Designing a minibinder against a Chloroflexota HEPN domain-containing protein

Target sequence: MSRFIPAAERIRRAHKLILKARDLPVPAEFGKYNLTYIAEVKDLLQQARDLVKFIPYTPTATDEMKAEVKQIFEDADLANQELLH

Starting binder, 90 residues: SKAGYITQLRVLLRFLYEDIEGLKDLIIGFVKAMKEAVKKDGSISDDLKKKVNKKLDEITKEVKKAKGELSKENKAKLRKIVKQIIKLLQ

The site on the target comprised the loop residues E29, F30, Y33 and N34 and the helical residues L35, T36, I38, A39, K42 and D43. The binder faced it with two helices, the first contributing Y5, Q8, V11, L12, R14 and F15, and the second L26, F30, A33, M34 and A37. Both chains began with an F30, so that name needs care.

All structures and binding outcomes here were computed, and none was measured. Each mutant was made from the parent, meaning the best design up to that point, and compared with it. Mutations always refer to the binder.

1. Carrying R14D and E21L, the binder was predicted to attach as firmly as the parent. R14, on the first helix, had formed a salt bridge with the target's D43, whereas the like-charged aspartate found no stable partner. The loop residue E21 had only grazed the target's K42, and leucine there made no lasting contact. The binder's Q8 gained a hydrogen bond to the target's T36. The salt bridge therefore seemed dispensable, although the other changes might have offset its loss. The parent was retained.

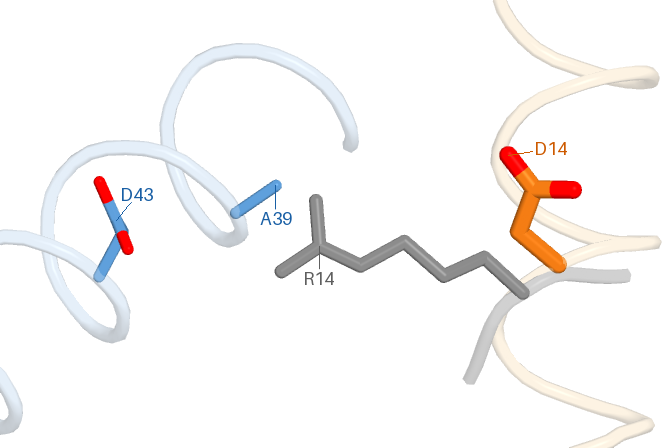
R14D beside the target's A39 and D43, with the old side chain in gray, the new one in orange and target residues in blue. Each close-up shows one of several predicted models, with close polar atoms joined by dashes; the text goes by what most predictions agree on, which may be fewer bonds.

2. The mutant with R14K and A33M was probably indistinguishable from the parent in predicted binding. Lysine preserved the positive charge at position 14 but not the bridge to the target's D43. On the second helix, A33 had rested against the target's Y33, and the longer methionine reached the target's F30 as well. The binder's Q8 stopped packing against the target's N34. Position 33 evidently had room for a larger side chain, but neither mutation was kept.

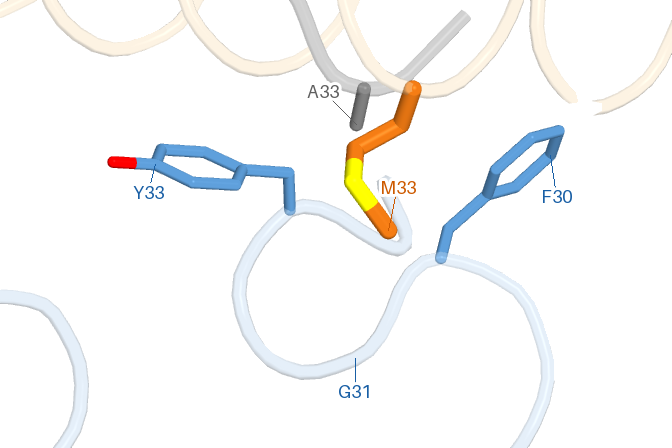
A33M with the target's F30, G31 and Y33.

3. When L12N was introduced, the predicted verdict was a severe impairment of binding. L12, on the first helix, had lain against the target's L35, one leucine meeting another. With asparagine, the binder could no longer be placed reliably on the target. Asparagine is close to leucine in size, but its amide needs hydrogen-bond partners that a hydrocarbon surface cannot supply, so polarity was the likely problem. L12 stayed.

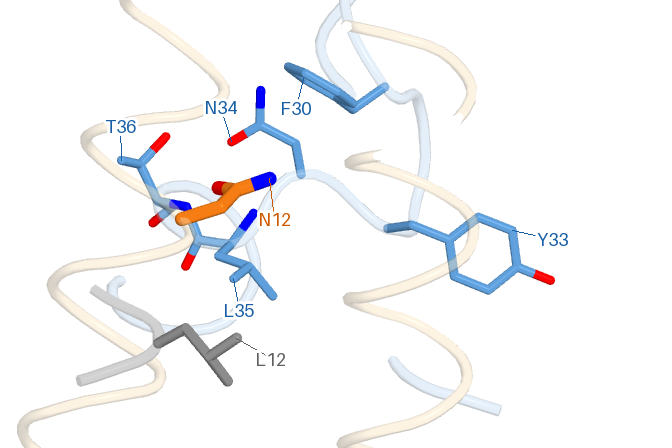
L12N laid onto the parent's pose, near the target's F30, Y33, N34, L35 and T36.

4. With Q8D and F30G, the binder was expected to attach far less firmly. Q8 had touched the target's F30 and N34 and formed hydrogen bonds to N34 and the backbone of L35. The binder's F30 had covered the target's F30 and L35. The mutant had no trustworthy bound arrangement. Aspartate lacks the amide's hydrogen-bond donor, while glycine removes an entire ring and tends to destabilize helices. Either could have been responsible, and both were discarded.

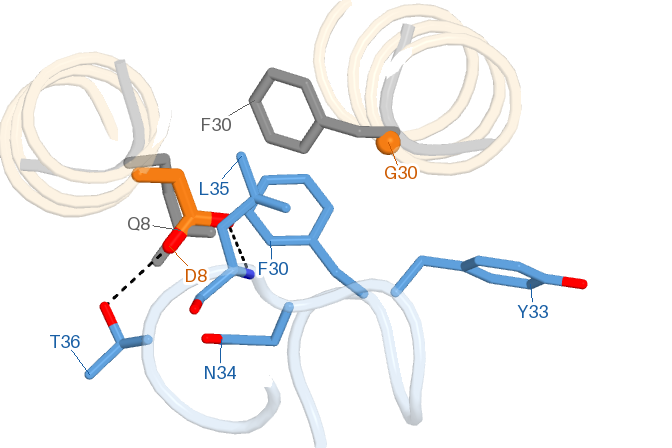
Q8D and F30G with the target's F30, Y33, N34, L35 and T36.

5. F15L probably bound more loosely than the parent, according to the prediction. The ring of F15, on the first helix, had spanned the target's L35, I38 and A39, but leucine held no consistent contact with the target. Both side chains are hydrophobic, so the loss suggested that this patch needed the reach and broad face of the ring. The parent kept F15.

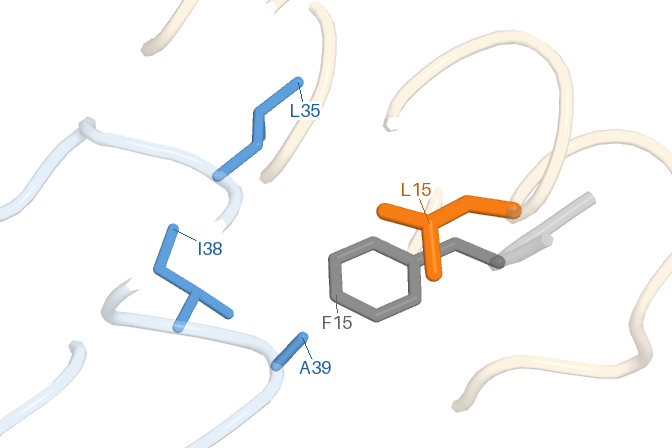
F15L opposite the target's L35, I38 and A39.

6. For Y5L with Q8N, the computed verdict was essentially no change. Leucine took over the contact that Y5 had made with the target's F30. The shorter asparagine at position 8 gave up the target's N34 but still touched its F30 and hydrogen-bonded to the backbone of its L35. Elsewhere, the binder's V11 gained the target's T36, and its A33 lost the target's Y33. Neither a ring at position 5 nor the bond to N34 appeared essential. The parent was unchanged.

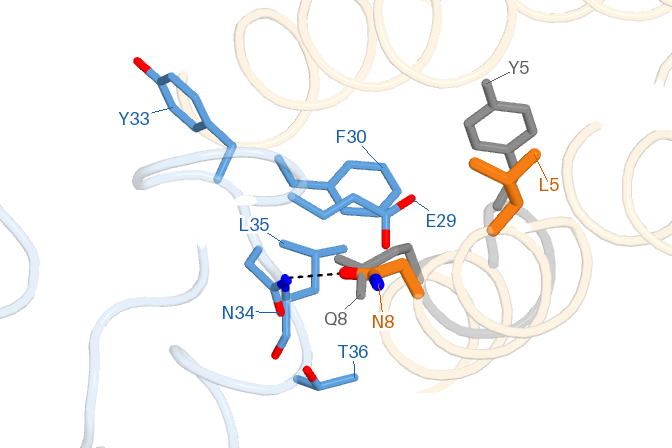
Y5L and Q8N with the target's E29, F30, Y33, N34, L35 and T36.

7. Bearing F15W and A33S, the binder was predicted to hold the target less firmly. Tryptophan met the target's L35, I38 and A39, as phenylalanine had, and serine still met its Y33. However, the binder's L12 and L26 both lost contact with the target's L35. The bulkier ring may have crowded its neighbors away, though the more polar serine, a poorer helix former than alanine, could also have contributed. Neither mutation was adopted.

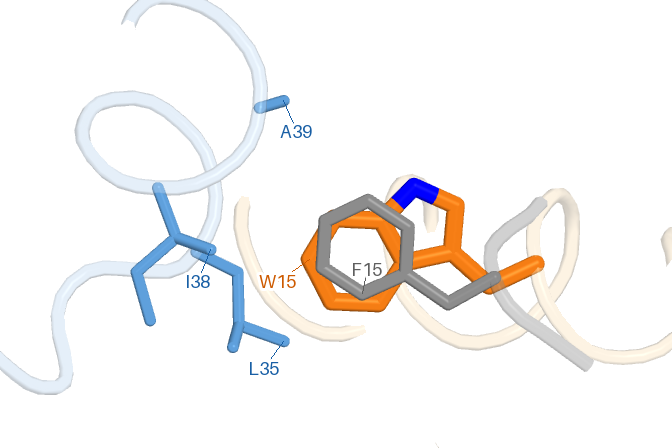
F15W against the target's L35, I38 and A39.

8. The pairing of V11I and F15L was probably looser than the parent in modelled binding. V11, on the first helix, had touched the target's L35, and the larger isoleucine added T36. Leucine at position 15 again failed to engage the patch that the ring had covered, and the binder's A37 lost the target's F30. The result resembled F15L alone, so extra bulk at position 11 apparently could not replace the ring. The parent remained.

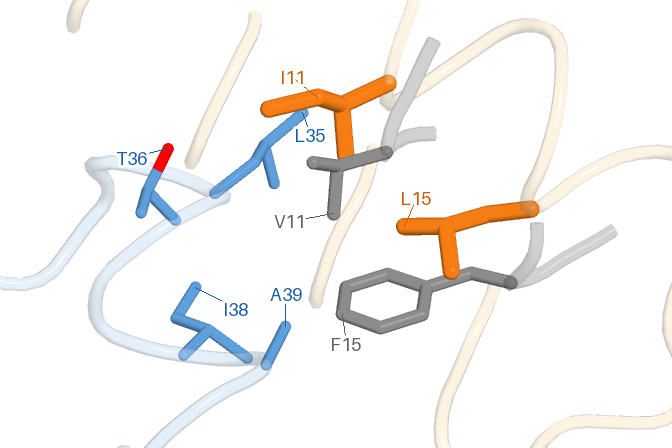
V11I and F15L with the target's L35, T36, I38 and A39.

9. Once F30W was introduced, the prediction was for improved binding. Tryptophan on the second helix lay against the target's F30 and L35, the same partners that phenylalanine had, while the binder's Q8 lost its hydrogen bond to the target's N34. These contacts alone did not explain the gain. Plausibly, the broader indole ring buried more of the same nonpolar surface. This mutant became the parent.

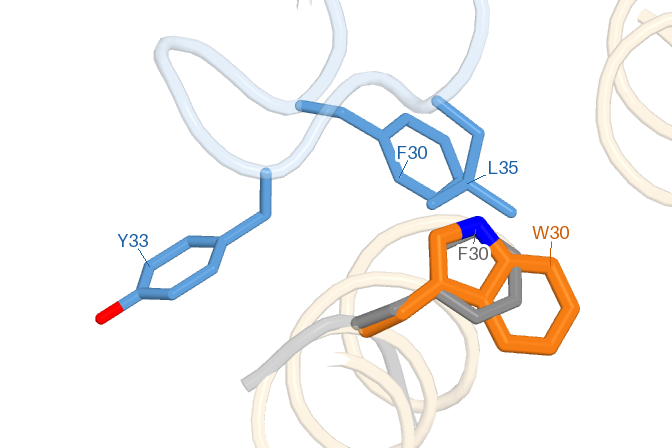
F30W among the target's F30, Y33 and L35.

10. Carrying L12D, the binder was expected to attach much less firmly than the new parent. The mutation replaced the leucine touching the target's L35 with a carboxylate, and no dependable pose emerged. Stripping water from a charge to bury it against hydrocarbon is costly. Together with L12N, this suggested that position 12 had to be nonpolar, and the leucine was retained.

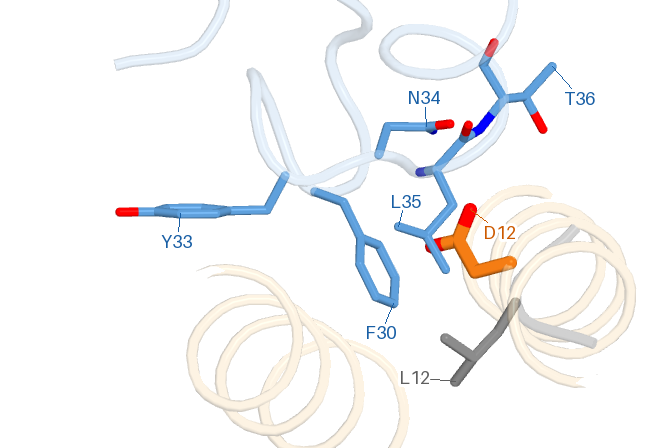
L12D laid onto the parent's pose, near the target's F30, Y33, N34, L35 and T36.

11. Y5H with G29R was probably on a par with the parent in predicted binding. Histidine gave up the tyrosine's contact with the target's F30 and only brushed its E29. On the second helix, G29 had scarcely reached the target's Y33, whereas arginine lay against it and formed a hydrogen bond. The binder's Q8 regained its bond to the target's N34 but stopped packing against L35. Gains and losses may have cancelled, or both positions may have mattered little. Neither mutation was carried forward.

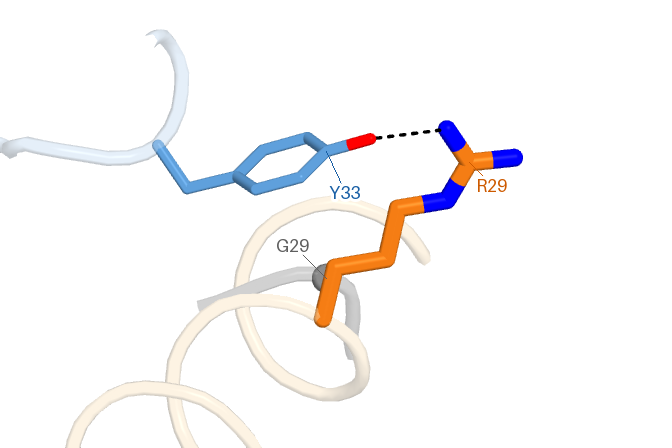
G29R next to the target's Y33.

12. When V11A and L12F were introduced, the computed result was a large impairment. Both new side chains still touched the target's L35, as the old ones had. However, the binder's Q8 traded its packing against L35 for a hydrogen bond to the target's N34, and R14 lost its bridge to the target's D43. Losing that bridge had been tolerated earlier, so it was an unlikely explanation. Shrinking one side chain and enlarging the next more probably spoiled the fit around L35, though their effects could not be separated. The parent stood.

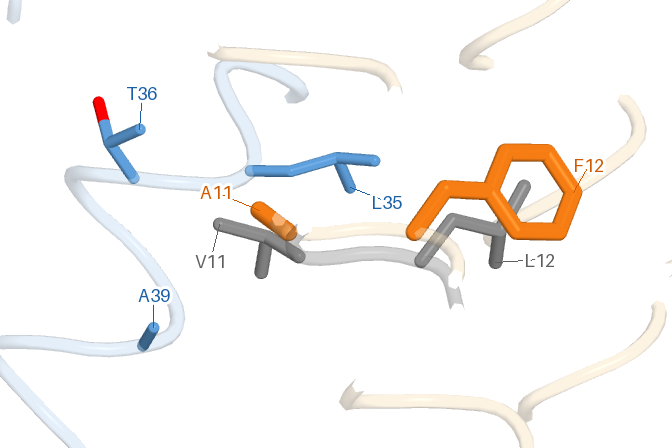
V11A and L12F with the target's L35, T36 and A39.

13. With F15L and G29L, the binder was predicted to attach far less firmly. In this parent, F15 covered the target's I38 and A39, but leucine left both and merely skimmed L35. Leucine at position 29 settled against the target's Y33, which glycine had hardly met, and the binder's Q8 recovered its bond to the target's N34. Given the earlier results, the missing ring was the main suspect. Both mutations were dropped.

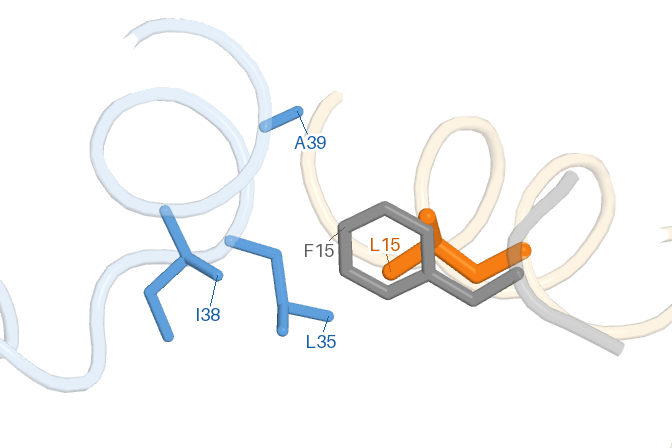
F15L near the target's L35, I38 and A39.

14. F15L alone was probably much looser than the tryptophan-bearing parent, by prediction. The ring's contacts with the target's I38 and A39 gave way to glancing ones with L35 and A39, and the binder's Q8 again bonded to the target's N34. F15L was thus enough to produce a large loss without G29L. The penalty exceeded that in the starting design, a reminder that a mutation's cost can depend on its background. F15 stayed.

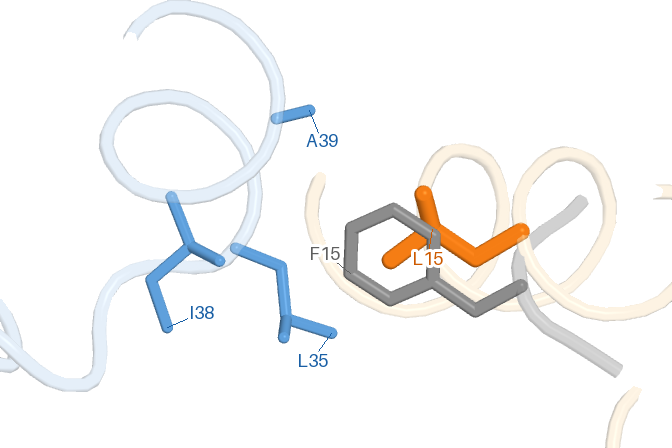
F15L with the target's L35, I38 and A39.

15. For A33G, the predicted verdict was impaired binding. In this parent, the methyl group of A33 rested against the target's F30, and glycine left only a faint contact. Glycine also makes a helix more flexible, so the cost could have come from lost packing, a less stable second helix, or both. Alanine was kept.

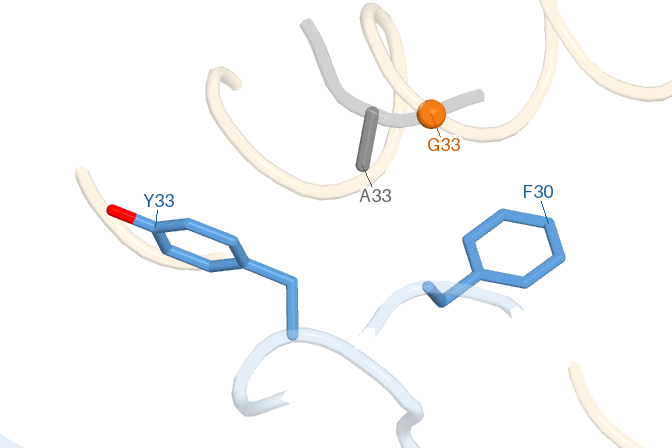
A33G beside the target's F30 and Y33.

16. Carrying Q8N and A37L, the binder was predicted to attach more firmly. Asparagine let go of the target's N34 but preserved the contacts with its F30 and L35, including the backbone hydrogen bond. On the second helix, A37 had touched the target's F30, and leucine extended to E29 as well. The binder's S1 gained a backbone hydrogen bond to the target's E29 and V11 gained its T36, while A33 lost its F30. Fuller packing by leucine was a plausible cause, but neither mutation was tested alone. Both were carried forward.

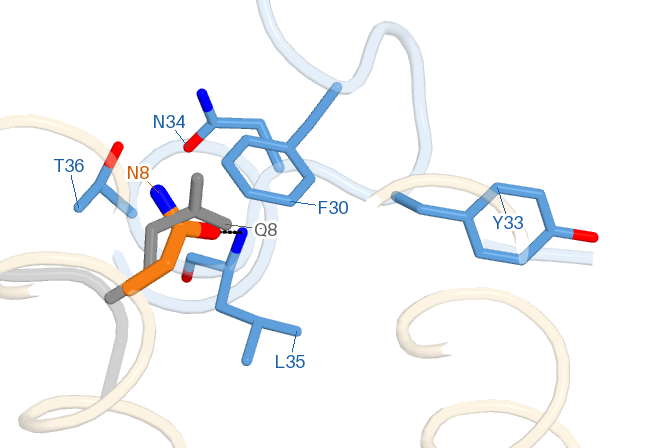
Q8N with the target's F30, Y33, N34, L35 and T36.

The best design overall combined Q8N, F30W and A37L. Its interface was modelled with confidence, and it was predicted to bind better than the starting design.

Final binder: SKAGYITNLRVLLRFLYEDIEGLKDLIIGWVKAMKELVKKDGSISDDLKKKVNKKLDEITKEVKKAKGELSKENKAKLRKIVKQIIKLLQ

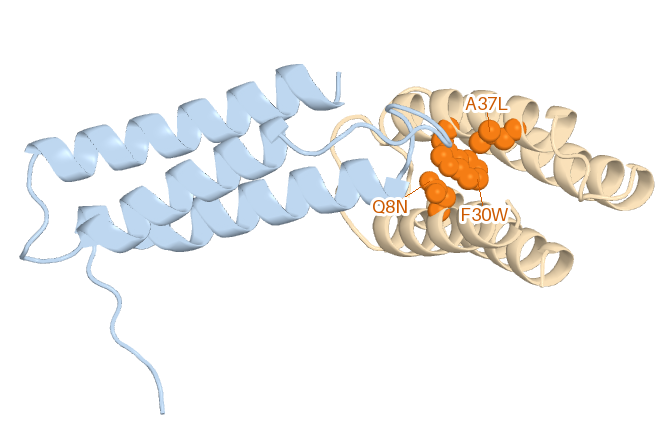
The final complex, with the target in pale blue, the binder in pale orange and the side chains that differ from the start as orange spheres.

The predictions favored a close nonpolar fit around the target's F30, L35, I38 and A39. On the binder, that meant leucine at position 12 against L35, flanked by V11 and L26, and phenylalanine at 15 over I38 and A39. It also meant tryptophan at 30 across the target's F30 and L35, with M34 and L37 further enclosing that F30. At position 8, either glutamine or asparagine supplied an amide to bond with the backbone of the target's L35, and the best design paired asparagine with L37. Positions 5, 14, 21 and 29 appeared more forgiving, and the polar links to the target's N34 and D43 seemed optional.

The predictions argued against a polar or charged residue at binder position 12, leucine at 15 and glycine at 33. They also disfavored Q8D with F30G, V11A with L12F, and F15W with A33S, although these were judged only as pairs.